Substitutions in a 73-residue minibinder against a Bacillales GCN5-related N-acetyltransferase

Target, a GCN5-related N-acetyltransferase from Bacillales (possibly one domain of a longer protein): MYIRTAVEADAEGIASVHVNSWKTTYRGIVEDAYLNSLSVSEREERWRWKIGNLRDDEELLVVADDQGTIYGFLTYGREREDKLPHEGEVYAVYLLKEIQGQGWGRRLFARMKEFLRSKGFTSLMVWVLEGNSALAFYQRMGGREIKRKEIEIGGKTYTEFALKWDSIEQLP
Starting minibinder, the first template: MIEFNGKKYTLYEAYELIVDVEEKNPGKKEEYKELEYQIFAKLDNLPGVRFDLFMSKKDIRKYAKKVDEKEKQ

Predicted starting complex, target first:
Amino acid sequence: MYIRTAVEADAEGIASVHVNSWKTTYRGIVEDAYLNSLSVSEREERWRWKIGNLRDDEELLVVADDQGTIYGFLTYGREREDKLPHEGEVYAVYLLKEIQGQGWGRRLFARMKEFLRSKGFTSLMVWVLEGNSALAFYQRMGGREIKRKEIEIGGKTYTEFALKWDSIEQLP
Amino acid sequence: MIEFNGKKYTLYEAYELIVDVEEKNPGKKEEYKELEYQIFAKLDNLPGVRFDLFMSKKDIRKYAKKVDEKEKQ
Repeated sequence: MYIRTAVEADAEGIASVHVNSWKTTYRGIVEDAYLNSLSVSEREERWRWKIGNLRDDEELLVVADDQGTIYGFLTYGREREDKLPHEGEVYAVYLLKEIQGQGWGRRLFARMKEFLRSKGFTSLMVWVLEGNSALAFYQRMGGREIKRKEIEIGGKTYTEFALKWDSIEQLP
Repeated sequence: MIEFNGKKYTLYEAYELIVDVEEKNPGKKEEYKELEYQIFAKLDNLPGVRFDLFMSKKDIRKYAKKVDEKEKQ
């Protein structure tokens, strides 16, 4: 397996990882009925559009094999809510369980760090849903909680935490 | 405004059309693919809209109205 930029043919694989990762990551946090309603085919169309419409300051990386099977993805770019200058945002990172704990997340973040630096970003943030175990992972990498907000998912309200790195050089 | 098949729609109207097709005539969804992509483009540029989230129809309607109000200034 290796890391590469996404191409349009990856849209289905990315959508599959995205939907399946939500069903596993948010089990016991987000309502099961809502998770069961998520559609790979609907998500595939959104990813296909996004891959064809990435901004110059935005990137989508996949972990893929030689057969084009997608095992994980990371996407990032400029901070989206307040559009803060020079601040990047991790939009999504999901790895299938079978490739977790093998250093792929660290390798993806190293590629992200180089891209963000090349585009003039100096800081980074991420939104993390309450109960997501990734919160501890981000905090161990030096991410610091800076704010919270409420988000509605499937008609129910949850807390999301914004974590920030004041300098992208803090990343591995 | 979004143009589709010679007609102009607000973003809210365009989204309602997609929802209606999905509910009443799902076999015709492919005919509305370009309209759906125009909706994605409009939403992707909004502050606070996160393309990677599974947003509800209620949320999308809320953001669509904000876009439409801004464009009518």

The structures and outcomes discussed here come from computational modelling; they are plausible predictions, and none has been tested by experiment.

The modelled site on the target combines a charged, tryptophan-bearing helical surface (R43, E45, R46, W47, W49, K50) with a pocket-like group formed by H18, V19, W22, Y34 and L38. Beside these lie the loop residues R80, E81 and K83 and the strand residues Y91, A92, W127 and E160. The binder meets the helical surface mainly through its helix 2, where K33, Y37, F40, A41 and D44 sit. The loop that follows, from P47 to F54, covers the rest: R50 pairs with the target's E160, D52 with R80, and F54 lies among H18, V19, W22, L38 and R43. Each round below tests substitutions on the template, meaning the best design so far.

1. The first round combines K33R, in helix 2, with P47G, in the loop. The double variant is predicted to bind more weakly, so the template stands. R33 keeps the salt bridge to the target's E45, while G47 loses the proline's contact with K83 and only grazes R80, E81 and K149. Y37's hydrogen bond to E45 also disappears. Glycine offers less surface than proline, which may contribute, but the pair does not show which substitution is responsible.

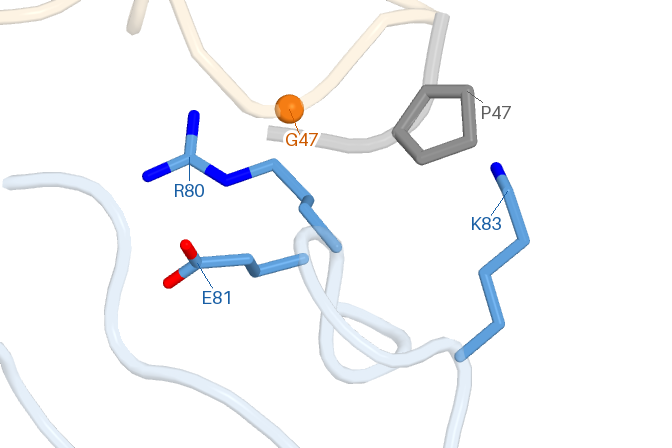
Close-up of P47G, with the old side chain in gray, the new one in orange and target residues R80, E81 and K83 in blue. Each close-up shows one of several predicted models, with close polar atoms joined by dashes; a bond that most other predictions lack is treated as absent in the text.

2. Y37E changes a helix 2 residue facing the target's E45 and W49. It is predicted to be deleterious, and the template is retained. Y37 hydrogen-bonds to E45 and lies against W49; E37 keeps only the W49 contact. The likely reason is charge: a second acid near E45 should be repelled, where tyrosine is neutral.

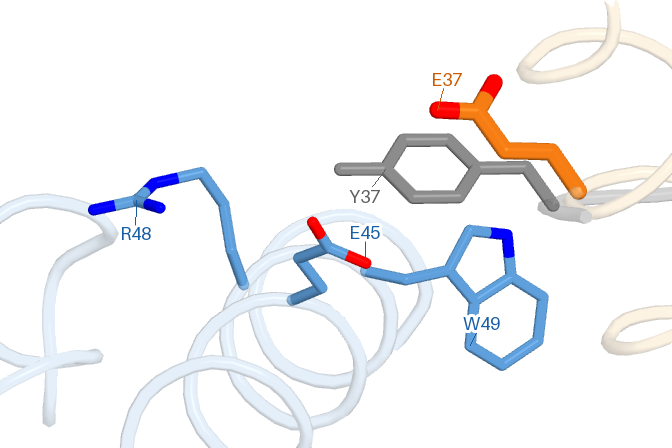
Close-up of Y37E with target residues E45, R48 and W49.

3. F40L, in helix 2, is paired with F54M, in the loop. Together they give a predicted loss, and neither is carried forward. L40 still touches R46 and W49, and M54 keeps all of the phenylalanine's neighbours while adding Y34. Backbone hydrogen bonds from N45 to K83 and from L53 to R43 are lost, which may matter more than the side-chain contacts. The two effects cannot be separated here.

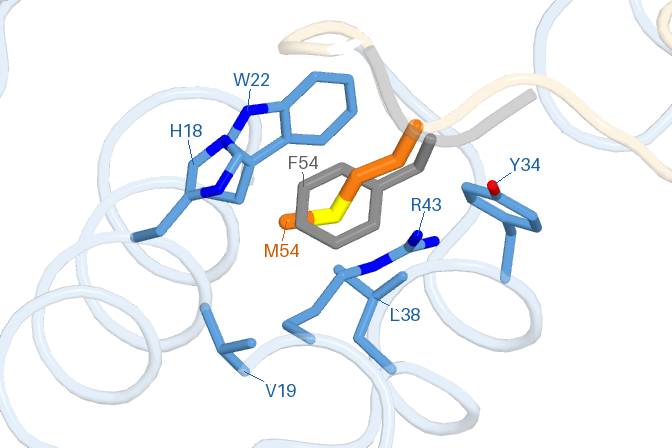
Close-up of F54M with target residues H18, V19, W22, Y34, L38 and R43.

4. F54P places a small, rigid residue at the same loop position. Its predicted effect is neutral, and the template does not change. P54 retains contact with W22 and L38, along with the backbone hydrogen bond to Y34, but gives up H18, V19 and R43. The contacts alone do not explain why so much lost surface costs so little.

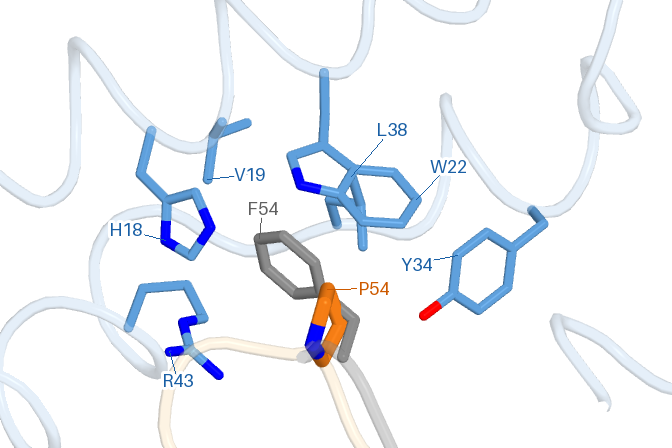
Close-up of F54P with target residues H18, V19, W22, Y34, L38 and R43.

5. F51L trims a loop side chain that lies over the target's R46, W49 and K50. Predicted binding is about the same, so F51 stays in the template. L51 loses those three side-chain contacts but keeps its backbone hydrogen bond to R43. D52 now reaches W47, which may offset part of the loss.

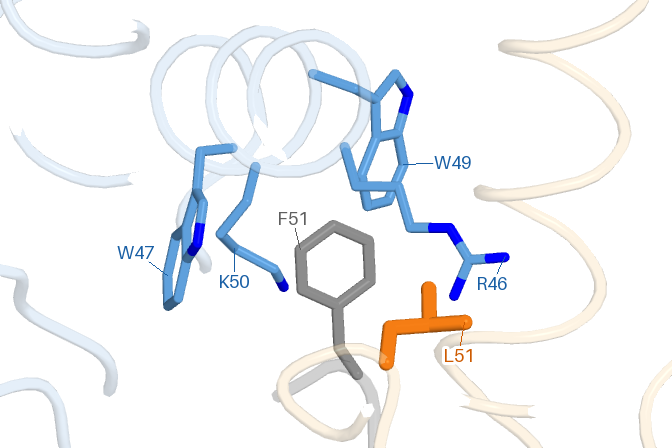
Close-up of F51L with target residues R46, W47, W49 and K50.

6. D52E lengthens an acidic loop side chain without changing its charge. The variant is predicted to bind more tightly and becomes the new template. Both acids form a salt bridge with the target's R80, touch Y91 and hydrogen-bond to H18 through the backbone. E52 also reaches A92, although it comes near the acidic E89. The extra length may help by adding contact while preserving the charge pairing.

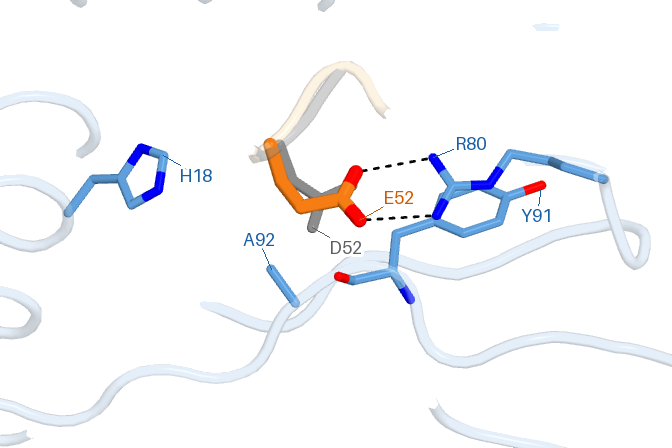
Close-up of D52E with target residues H18, R80, Y91 and A92.

7. D44E makes the equivalent change near the end of helix 2. This time the substitution is predicted to be neutral, and D44 remains. In the template, D44 pairs with K50 and touches W49; E44 does both and adds a salt bridge to R55, but it also approaches the target's E58. The added attraction and the added repulsion may roughly cancel.

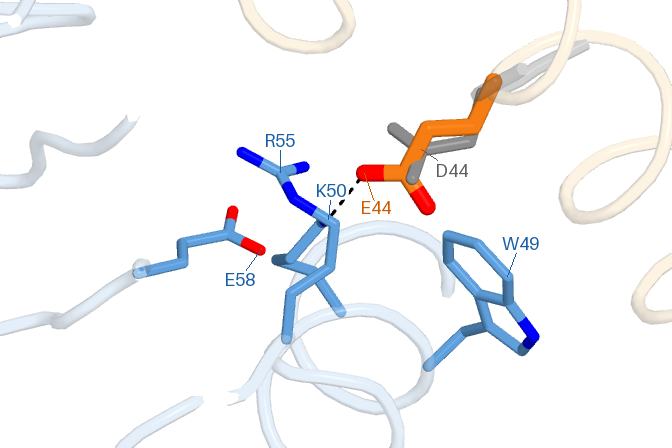
Close-up of D44E with target residues W49, K50, R55 and E58.

8. D44G removes the side chain at that position altogether. A large predicted loss follows, and the template is kept. The model no longer places the binder reliably, so there are no new contacts to compare. What glycine certainly cannot supply is the acid that pairs with K50 or the side chain that touches W49, and their absence is a plausible cause.

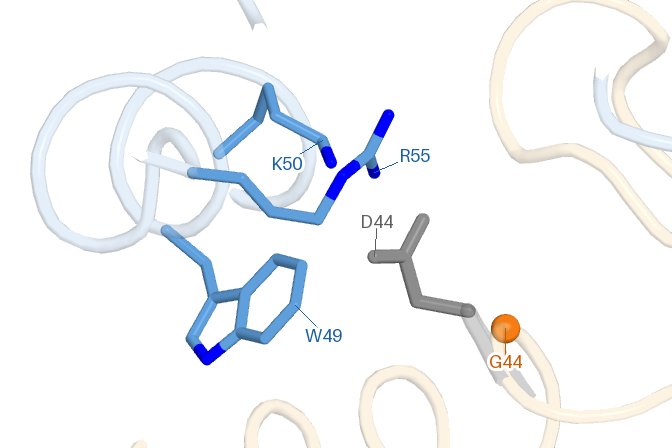
Close-up of D44G, with the variant laid onto the earlier design's pose and target residues W49, K50 and R55 shown.

9. K33Y swaps a basic helix 2 residue for an aromatic one. It is predicted to bind more weakly and is not adopted. K33 forms a salt bridge with the target's E45; Y33 still touches E45 but carries no positive charge to pair with it. Loss of that charge pairing is the likely reason.

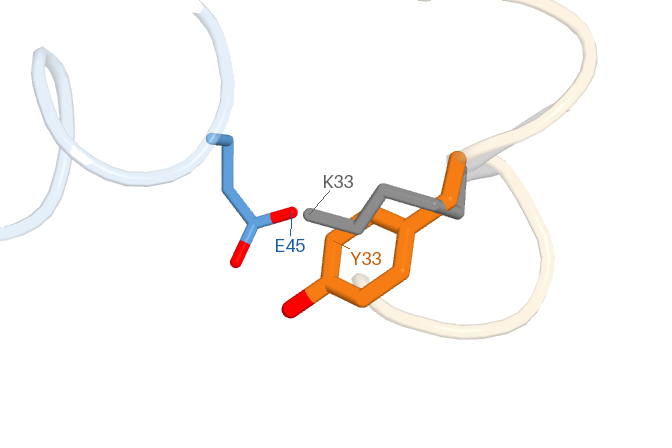
Close-up of K33Y with target residue E45.

10. F51E and L53K together place two charged residues in the loop. The pair is predicted to be deleterious, leaving the template as it was. E51 gains salt bridges with R43 and R46 but loses the phenylalanine's contacts with W47, W49 and K50. K53 still touches W22, meets I151 and pairs with E160. The new salt bridges evidently do not compensate in the model, though the round cannot say which substitution does the harm.

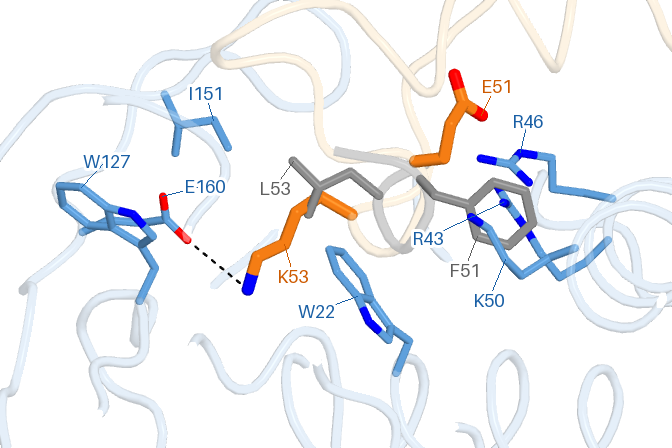
Close-up of F51E and L53K with target residues W22, R43, R46, K50, W127, I151 and E160.

11. V49Y introduces an aromatic residue at a loop position whose valine has no steady contact with the target. It brings a predicted gain and is carried forward. Y49 itself makes only marginal contact with R46 and R80. Nearby, G48 forms a backbone hydrogen bond with R80, F54 touches Y34, and F51 exchanges W49 for Y91. The benefit may come partly from this resettling of the loop, as the direct contacts are too slight to account for it.

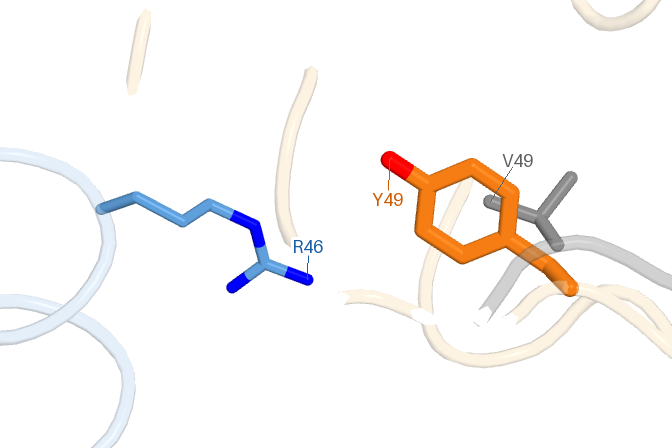
Close-up of V49Y with target residue R46.

12. E52M replaces the glutamate adopted earlier with an uncharged side chain. Predicted binding is essentially unchanged, and E52 is kept. M52 gives up R80, Y91, A92 and H18 and lies instead against R46, W47 and K50 as the whole binder shifts. D44 now pairs with R80, which may replace the lost salt bridge, while Y37 loses its hydrogen bond to E45.

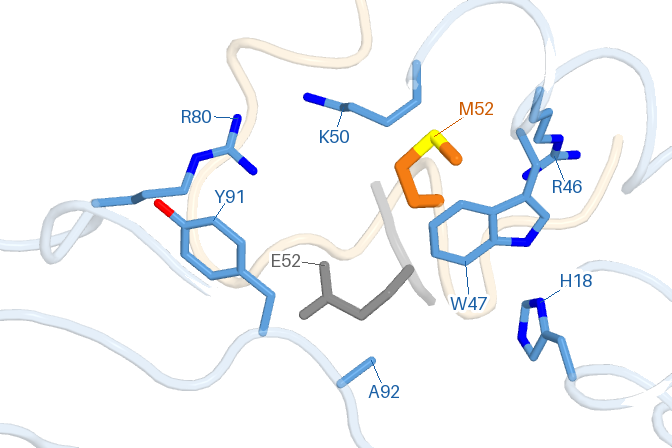
Close-up of E52M with target residues H18, R46, W47, K50, R80, Y91 and A92.

13. L53K returns, now joined by F54I. The combination is predicted to be neutral, so the template does not move. K53 trades the leucine's contacts with W22 and I151 for a hydrogen bond to the backbone of E152. I54 stays against H18, W22, L38 and R43 but leaves V19 and Y34. Gains and losses may balance, but the contributions remain unseparated.

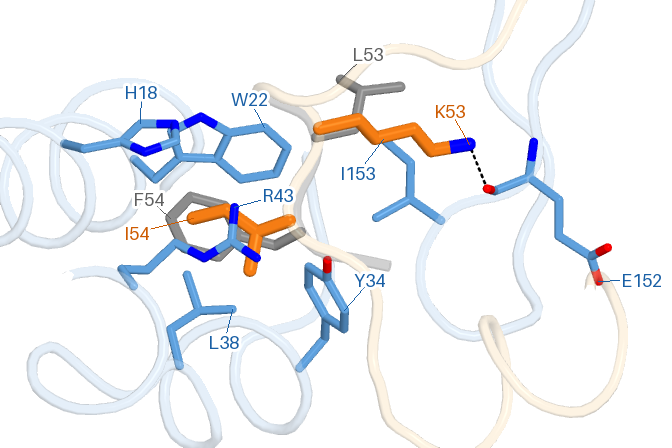
Close-up of F54I and L53K with target residues H18, W22, Y34, L38, R43, E152 and I153.

14. F40L is now tested alone. It is predicted to be neutral, and F40 stays. L40 keeps R46 and W49 and loses only E45, while A41 moves off W49 and F51 moves onto it. Leucine is still greasy enough to cover the tryptophan, which probably explains the tolerance.

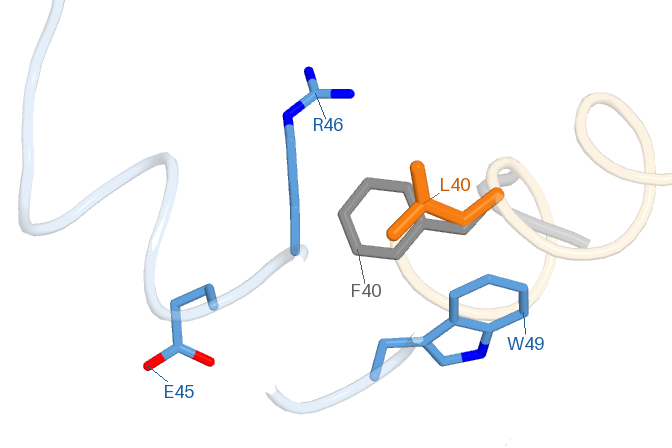
Close-up of F40L with target residues E45, R46 and W49.

15. Y37L and Y49Q remove two tyrosines at once. The result is a large predicted loss, and the template is retained. The model gives no dependable placement for this variant. Leucine cannot make the side-chain hydrogen bond that Y37 forms with the target's E45, which may contribute, but the share due to Y49Q is unknown.

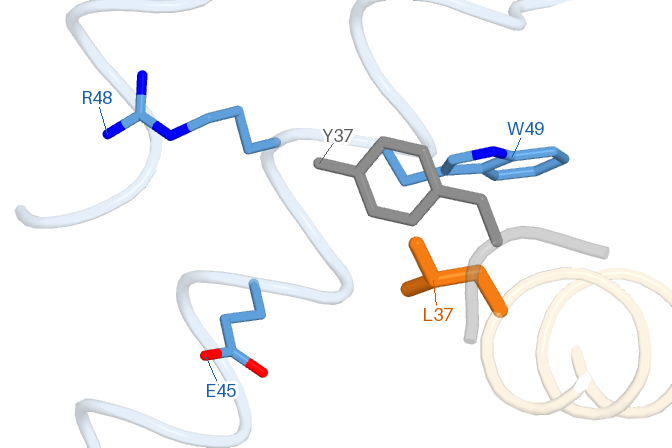
Close-up of Y37L with target residues E45, R48 and W49.

16. L53K appears once more, this time with M55P, just beyond it in the loop. The pair is predicted to be beneficial and becomes the template. K53 leaves W22 and I151 and forms a salt bridge with the target's E160. P55 has no steady contact, where M55 had only a marginal one with Y34. The new charge pairing may help, but the gain belongs to the pair.

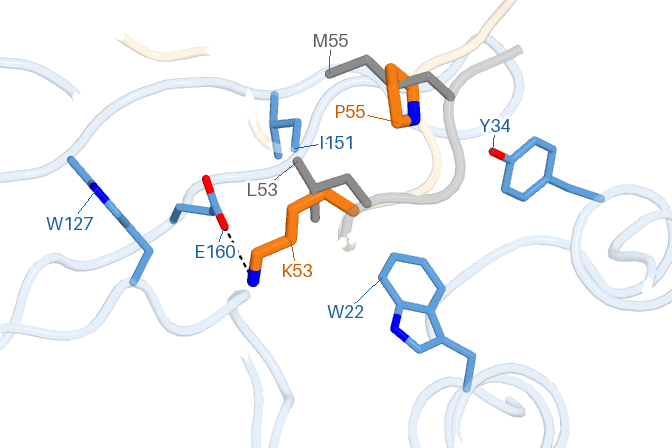
Close-up of L53K and M55P with target residues W22, Y34, W127, I151 and E160.

17. F54I is tried by itself on this template. It is predicted to be strongly deleterious, and F54 is kept. I54 still touches H18, W22, L38 and R43 and retains the backbone hydrogen bond to Y34; only V19 is lost, along with P47's contact with K83. Changes this small do not explain so large a drop.

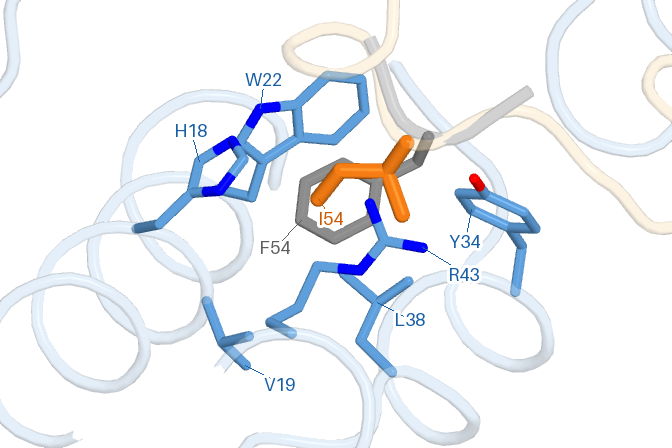
Close-up of F54I with target residues H18, V19, W22, Y34, L38 and R43.

The best design overall is the template from round 16, carrying V49Y, D52E, L53K and M55P, and its predicted binding is far stronger than that of the start.

Final minibinder: MIEFNGKKYTLYEAYELIVDVEEKNPGKKEEYKELEYQIFAKLDNLPGYRFEKFPSKKDIRKYAKKVDEKEKQ

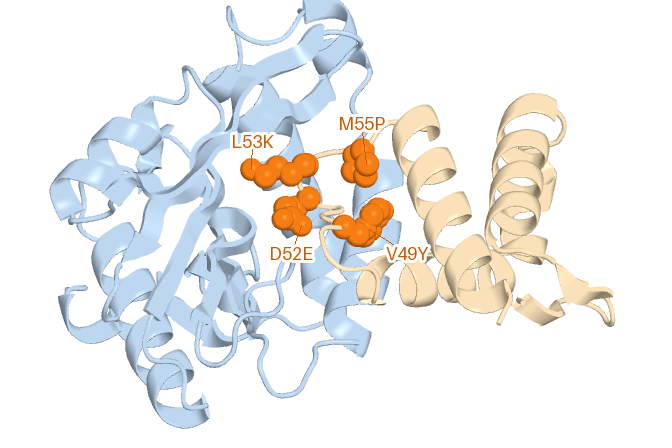
The whole final complex, with the target in pale blue, the binder in pale orange and the side chains that differ from the start as orange spheres.

What this target wants from a binder, as far as the predictions favor anything, is a helix that matches its charges and a loop that fills its greasy pocket. On the helix, position 33 favors a basic residue facing E45, since tyrosine weakens predicted binding; arginine keeps the salt bridge but was tried only alongside P47G. Position 37 favors tyrosine, which is neutral and can hydrogen-bond to E45. Glutamate is worse there, and leucine fails in a pair that leaves its own share unclear. Position 40 needs a hydrophobic side chain over R46 and W49, with leucine about as good as phenylalanine. Position 44 needs an acid near K50: aspartate and glutamate are equivalent, and glycine is to be avoided.

In the loop, tyrosine is favored over valine at position 49, for reasons the contacts leave open. At 51, phenylalanine and leucine perform alike, while glutamate appears only in a weaker pair. At 52, glutamate improves on aspartate, yet methionine matches it in a shifted pose, so the charge is useful rather than essential. Lysine at 53 can reach E160, but its results depend on its partners, and its one gain comes with proline at 55. Phenylalanine is the safest choice at 54, among H18, V19, W22, L38 and R43, although the cost of replacing it varies with the template. R50, which pairs with E160 throughout, was never varied, so its importance remains an inference from the modelled contacts.